Interviewer: The target is a Tat pathway signal sequence domain protein: MDMAKRNGPHLASALALMLAFVFQPAAAEETATSQGLSLELNRLEQNGAACRATLVAKNGFENNLDETAFELVMFDKAGLISLMTVFDFGALPAGKTRVQRFDLPQTSCPDLTRILINGVSRCAGTGIDVSRCEMNLSTNNRAGIVFGR

The starting minibinder is: NITPEELEQMVLQMFSSMPLYDLSDEEYSEMKKKLKKFVKEEYDKGNTNKKEIMIKFMKENYPDYLTPEMLKSLNLWYAGEN

Modelled complex:
């Protein structure tokens, strides 16, 4: 009497492999995580006595932001804080991408080694606050210095 | 020649760098609205000096915010004009 005893191990192994394959294509959608704020350091260029930082902010929340601002800390070659300032992007409607240039006064771009995002200093809108913005902040860096939290 | 929008952005950057840490979001937004209007008015008069505009705005509208800390911040931006 040969009841179904031979089939369990083989079928389980084959199904596990097929499930892993299917799972991987579905995970690729995570590369488009636009939920939350993103902040990109796009370029540093010398503008007279100032180092001009070009930043790109995107509001990936479904909430409109009436105020959006970041506290940034600049470090020099010796690792000392050379400047602490606020980059204010103003209002960012839901889905908005905004490019702004900020001049860092009395700053030589070659001497700037790191820009720290010390925090989200303002993030105001209906149904949203600074804590939610900080918890959902992503960063990108195209400028060749250390940039991030 | 600077555009009105360029002047506004430069003055707002100076404003955002000022030590206004105690303002609520509503107070901050209201002050920015007044500043934008003031910048437009100064531009229409032919004034494009961003440091002069910011100092004049604070003296005329928010003189109680001209603390030693605020003056130090403005002197960083105002260097070479006084």
């Amino acid at each position: 009497m040969d009841m179904a005893k031979r089939n369990g191990p083989h079928l389980a192994s084959a199904l596990a492999l097929m499930l892993a394959f299917v799972f991987q294509p579905a995970a690729a959608e995570e590369t488009a995580t636009s939920q939350g704020l993103s902040l990109e350091l796009n370029r540093l260029e010398q503008n007279g006595a100032a180092c001009r930082a070009t930043l790109v902010a995107k509001n990936g929340f479904e909430n409109n932001l009436d105020e959006t601002a970041f506290e940034l800390v600049m470090f020099d070659k010796a690792g000392l804080i050379s400047l602490m300032t606020v980059f204010d992007f103003g209002a960012l409607p839901a889905g908005k991408t905004r490019v702004q240039r900020f001049d860092l006064p009395q700053t030589s771009c070659p001497d700037l080694t790191r820009i720290l995002i010390n925090g989200v200093s303002r993030c105001a809108g209906t149904g949203i606050d600074v804590s939610r913005c900080e918890m959902n902040l992503s960063t990108n860096n195209r400028a060749g210095i250390v940039f991030g939290r | 020649n600077i555009t009105p929008e360029e002047l506004e952005q430069m003055v707002l950057q100076m404003f955002s760098s000022m030590p206004l840490y105690d303002l609520s979001d509503e107070e901050y937004s209201e002050m920015k609205k007044k500043l934008k209007k003031f910048v437009k008015e100064e531009y229409d008069k032919g004034n494009t000096n961003k440091k002069e505009i910011m100092i004049k705005f604070m003296k005329e509208n928010y003189p109680d915010y001209l603390t030693p800390e605020m003056l130090k911040s403005l002197n960083l931006w105002y260097a070479g004009e006084n």

Designer: Binding is judged from predicted structures, so structures and outcomes alike are computed, not measured.

Interviewer: The first candidate is p.Ser16Tyr. In binder helix 1, Ser16 hydrogen-bonds to the backbone of target Val86 and rests against target Asp88. What happens?

Designer: Predicted affinity falls sharply, and no reliable bound arrangement emerges. A tyrosine ring is probably too bulky so close to the target's strand.

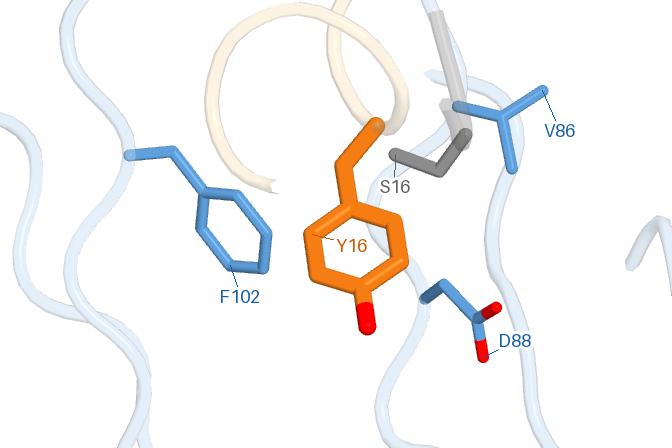
The p.Ser16Tyr site, with the old side chain gray, the new one orange, and target Val86, Asp88 and Phe102 blue. In every panel, a dashed line is a polar contact in that particular model; a bond that most other predictions lack is treated as absent in the text.

Interviewer: What about p.Ser24Ala with p.Asp25Glu? The binder's loop residue Ser24 grazes target Arg122, while its Asp25, in helix 2, forms a salt bridge with that arginine and contacts target Ala124.

Designer: A large predicted loss, with the binder's placement uncertain. The longer glutamate may misalign the salt bridge, but this pair cannot separate the two effects.

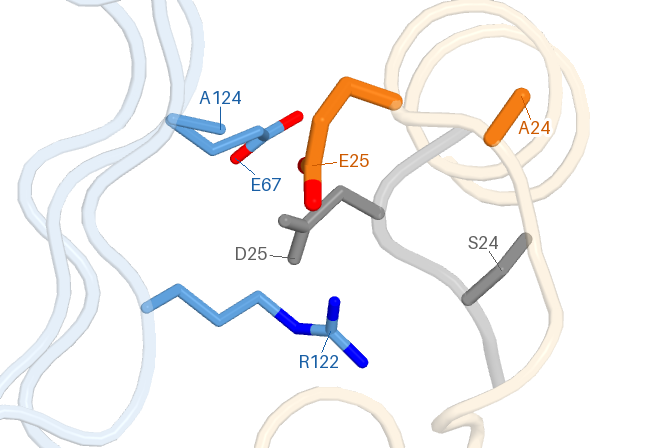
Replacements p.Ser24Ala and p.Asp25Glu beside target Glu67, Arg122 and Ala124.

Interviewer: In binder helix 4, Leu76 brushes target Pro105 and Gln106. What does p.Leu76Ile do?

Designer: Predicted binding is about level, so leucine stays. Isoleucine makes no lasting target contact, suggesting those light touches contribute little.

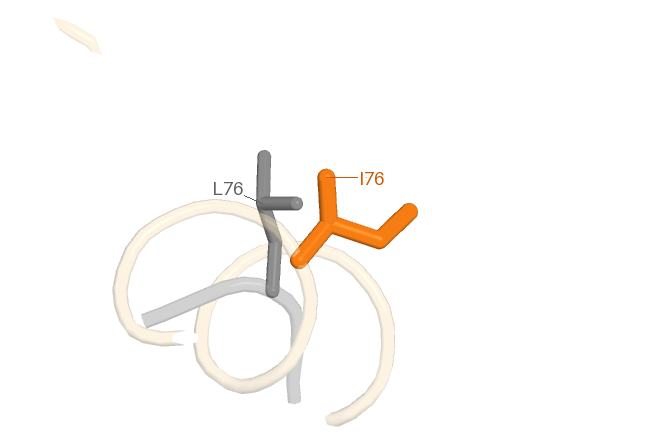
Replacement p.Leu76Ile, with the old binder laid onto the new pose and no target residue close enough to draw.

Interviewer: Lys32, in binder helix 2, forms salt bridges with target Glu67 and Asp88. How does p.Lys32Ala fare?

Designer: It is predicted to diminish binding greatly, and the complex becomes ill-defined. Alanine reaches neither acid, so the binder likely loses a charge that ties two target strands to its helix.

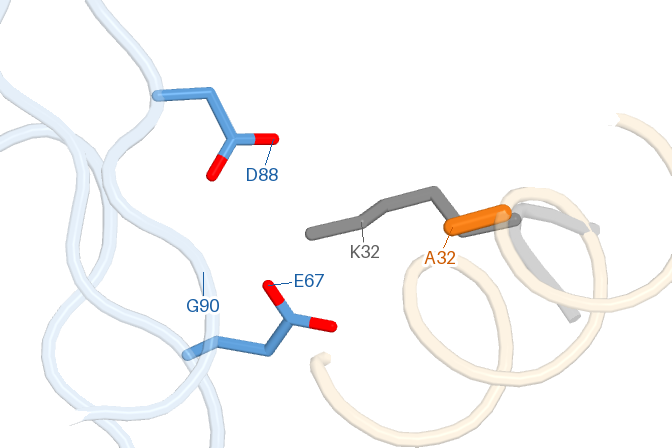
The p.Lys32Ala variant laid onto the earlier pose, with target Glu67, Asp88 and Gly90.

Interviewer: And p.Trp77Phe with p.Ala79Pro? Binder Trp77, in helix 4, lies against target Pro105, while binder Ala79, in the following loop, has no regular partner.

Designer: Predicted affinity rises, and this becomes the working design. Phe77 contacts target Leu83 as well as Pro105, and Pro79 meets target Gln106. The smaller ring may fit this nonpolar patch better, and proline may steady the loop, though either could account for the result.

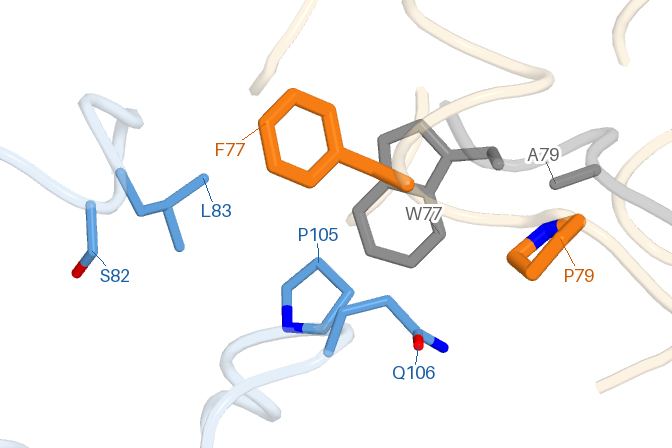
Replacements p.Trp77Phe and p.Ala79Pro, with the old binder laid onto the new pose, near target Ser82, Leu83, Pro105 and Gln106.

Interviewer: Suppose binder Pro79 stays while p.Phe77Trp changes the ring touching target Leu83 and Pro105?

Designer: The predicted loss is large, with no dependable docking. Phenylalanine therefore matters, at least alongside Pro79, perhaps because tryptophan is too broad in that setting. Phe77 stays.

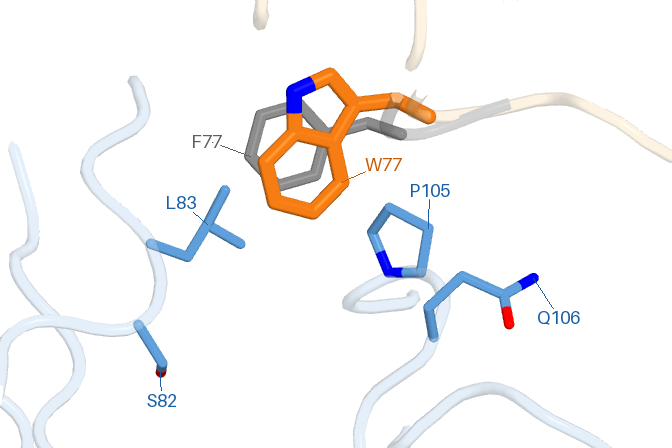
Replacement p.Phe77Trp with target Ser82, Leu83, Pro105 and Gln106.

Interviewer: Binder Glu26 and Glu52, in helices 2 and 3, have no consistent target contact. What comes of p.Glu26Lys with p.Glu52Lys?

Designer: Predicted affinity falls, so both are set aside. Neither lysine engages the target, and the contacts don't explain the result. The shift in overall charge might contribute.

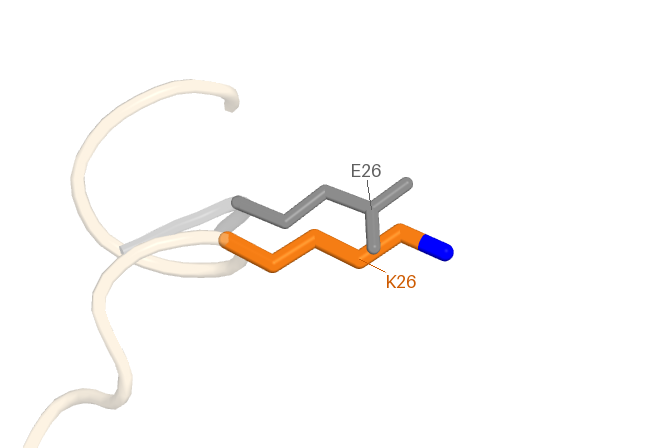
The p.Glu26Lys site, with no target residue near enough to show.

Interviewer: Gln13, in binder helix 1, lies against target Phe102 and Asp103 and hydrogen-bonds to the latter's backbone. What about p.Gln13Asn?

Designer: A steep predicted loss, leaving no trustworthy pose. Asparagine keeps the amide but is one carbon shorter, probably too short to reach that backbone.

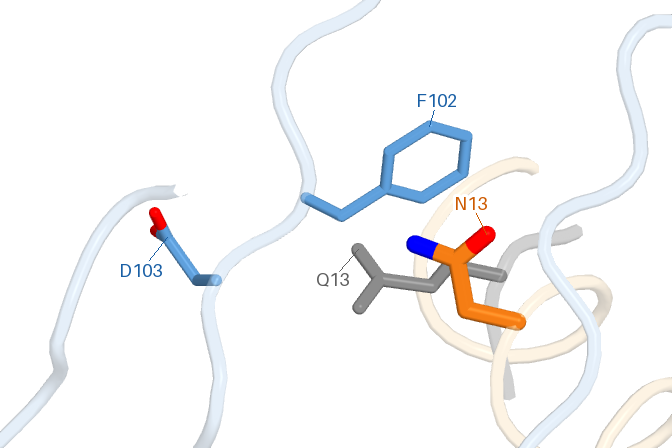
Replacement p.Gln13Asn beside target Phe102 and Asp103.

Interviewer: This candidate combines p.Asp25Tyr and p.Phe77Gly. The aspartate contacts target Arg122 and Ala124, and the phenylalanine target Leu83 and Pro105. The result?

Designer: Predicted affinity drops heavily, and the binder has no clear placement. Tyrosine removes a charge and glycine removes a packing surface, so either or both could be responsible.

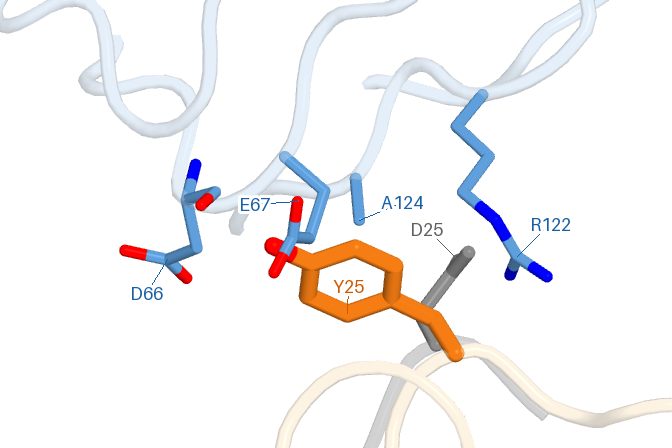
The p.Asp25Tyr site, with the variant laid onto the earlier pose, near target Asp66, Glu67, Arg122 and Ala124.

Interviewer: Tyr28, in binder helix 2, nestles against target Glu67, Asp88 and Arg122, hydrogen-bonding to Asp88. What does p.Tyr28Glu bring?

Designer: A large predicted loss, without a convincing complex. Glutamate gives up the ring and would put a negative charge beside two target acids, which probably repel it.

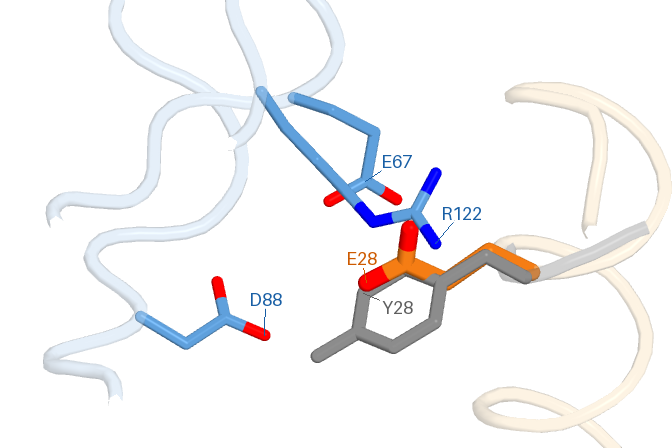
The p.Tyr28Glu variant laid onto the earlier pose, with target Glu67, Asp88 and Arg122.

Interviewer: How about p.Asp25Ser, at the binder's salt bridge to target Arg122?

Designer: It is predicted to diminish binding severely, and the docking is uncertain. Serine is short and neutral, so the missing charge pair is a likely cause.

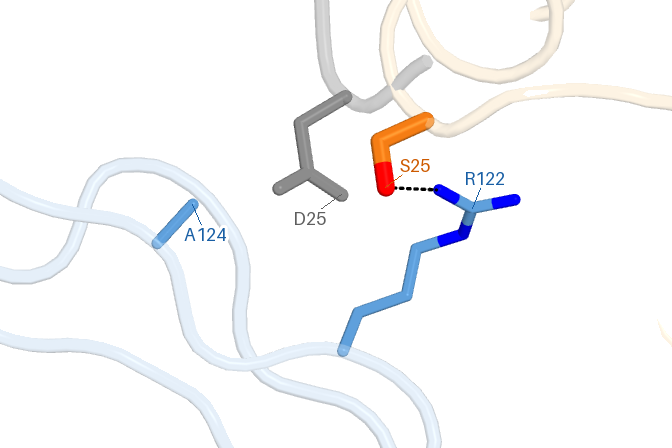
Replacement p.Asp25Ser near target Arg122 and Ala124.

Interviewer: Binder Tyr65 sits in a loop with no sustained target contact. What happens with p.Tyr65Arg?

Designer: There is a predicted gain, and Arg65 joins the working design. It has no sustained contact either, so the interface offers no direct explanation.

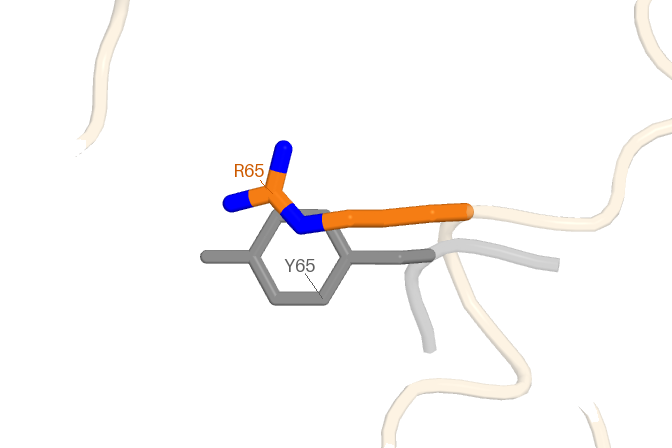
The p.Tyr65Arg site, with no target residue within drawing range.

Interviewer: And p.Phe77Asp, where the binder's ring meets target Leu83 and Pro105?

Designer: Predicted affinity falls a long way. Asp77 only skims target Pro105 and Gln106. Binder Pro79 shifts from target Gln106 to Pro105, and binder Gln13 loses its packing against target Phe102. A small, charged side chain seems poorly suited to this nonpolar patch.

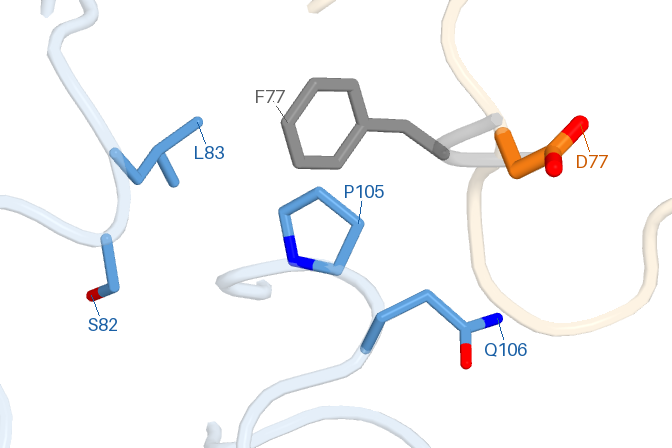
Replacement p.Phe77Asp with target Ser82, Leu83, Pro105 and Gln106.

Interviewer: Met10, in binder helix 1, has no stable partner on the target. Does p.Met10Asn change anything?

Designer: Predicted affinity is essentially unchanged, and methionine stays. Asparagine finds no partner either, consistent with a position outside the interface.

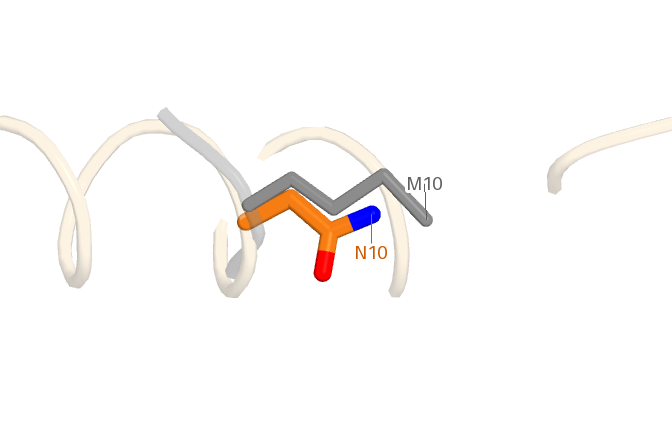
The p.Met10Asn site, with no target residue close enough to appear.

Interviewer: What about p.Asp25Glu alone, replacing the aspartate that meets target Arg122 and Ala124?

Designer: The predicted loss is large even with binder Ser24 intact, and no pose is reliable. Charge alone appears insufficient. Taken with the serine result, this suggests the site needs both aspartate's charge and its length.

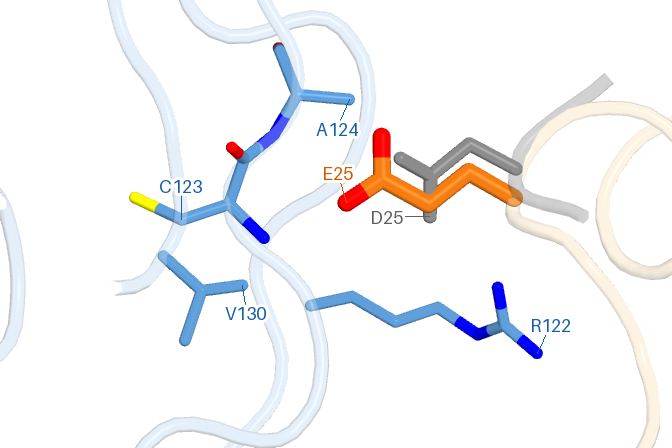
The p.Asp25Glu variant laid onto the earlier pose, with target Arg122, Cys123, Ala124 and Val130.

Interviewer: Consider p.Gln13Asn with p.Ser16Ala. The original residues hydrogen-bond to the target backbone at Asp103 and Val86, respectively. How does the pair do?

Designer: Predicted affinity plunges, and the bound arrangement is unresolved. Both bonds may be lost, but p.Gln13Asn already gives a large predicted loss alone, so alanine's effect is unknown.

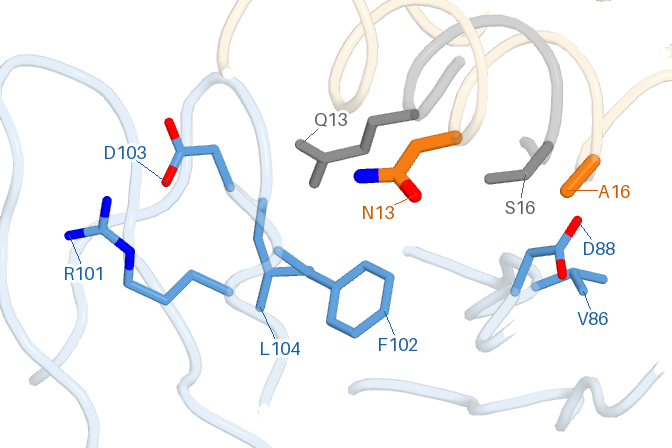
Replacements p.Gln13Asn and p.Ser16Ala among target Val86, Asp88, Phe102 and Asp103.

Interviewer: Leu12, in binder helix 1, makes no persistent target contact. What of p.Leu12Val?

Designer: Predicted binding holds roughly steady, so leucine remains. Valine grazes target Asp88, and binder Gln13 stops packing against target Asp103. Neither shift seems to matter much.

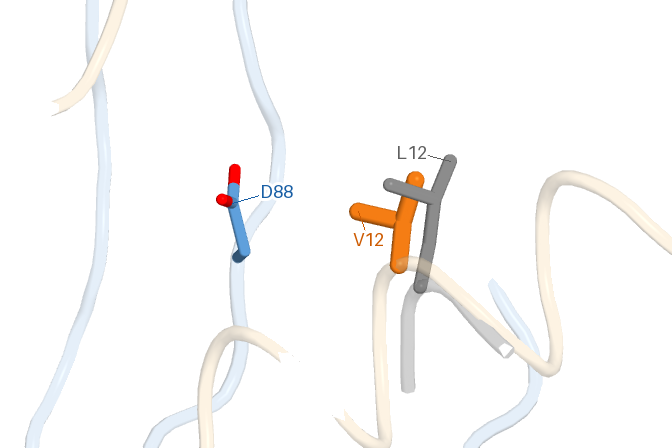
Replacement p.Leu12Val beside target Asp88.

Interviewer: Ser29, in binder helix 2, hydrogen-bonds to target Glu67. What follows from p.Ser29Ile?

Designer: It is predicted to boost binding and enters the working design. Isoleucine lies against target Asp66 and Glu67. Binder Ser17 regains a hydrogen bond to target Thr85, while binder Tyr28 loses its packing against target Asp88. Even acidic residues offer carbon surface, and covering it may be worth more than serine's hydrogen bond.

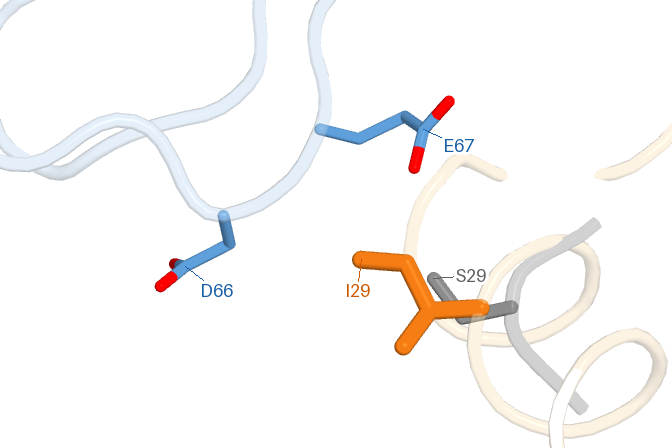
Replacement p.Ser29Ile with target Asp66 and Glu67.

Interviewer: In this working design, Gln13 touches target Phe102 and bonds to the backbone of target Asp103. How does p.Gln13Asn fare here?

Designer: Predicted affinity again falls sharply, with no credible placement. The apparent need for glutamine's reach survives the changes elsewhere.

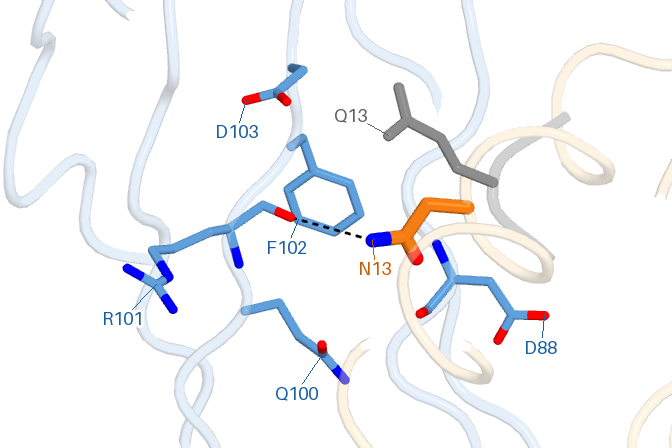
Replacement p.Gln13Asn near target Asp88, Gln100, Arg101, Phe102 and Asp103.

Interviewer: Which design comes out best overall?

Designer: The one carrying p.Ser29Ile, p.Tyr65Arg, p.Trp77Phe and p.Ala79Pro, with a confidently modelled interface and a large predicted gain over the start: NITPEELEQMVLQMFSSMPLYDLSDEEYIEMKKKLKKFVKEEYDKGNTNKKEIMIKFMKENYPDRLTPEMLKSLNLFYPGEN

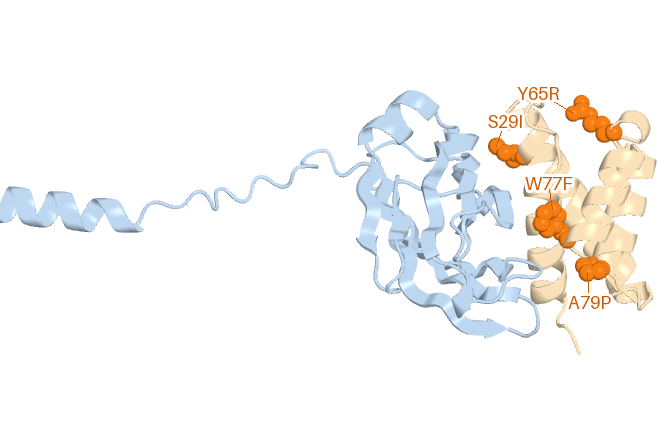
The whole final complex, with the target pale blue, the binder pale orange, and side chains that differ from the start as orange spheres.

Interviewer: What does this target want from a binder?

Designer: Along the target's strands, the predictions favor polar side chains of closely matched length. Binder Gln13 and Ser16 bond to the backbone of target Asp103 and Val86, and binder Ser17 bonds to target Thr85.

At the target's acidic patch, they favor binder Lys32 pairing with target Glu67 and Asp88, binder Tyr28 supplying a ring and a hydrogen bond, and binder Ile29 covering target Asp66 and Glu67. Target Arg122 is held by binder Asp25 and the backbones of binder Leu20 and Leu23.

Around target Leu83, Pro105 and Gln106, they favor nonpolar packing from binder Phe77, flanked by Tyr78 and Pro79. Binder Arg65 is also preferred, for reasons the contacts leave open.

In the binder, the predictions argue against shortening Gln13, putting a bulky ring at 16, lengthening or neutralizing Asp25, removing the Lys32 side chain, placing acids at 28 or 77, pairing Trp77 with Pro79, and switching both Glu26 and Glu52 to lysine.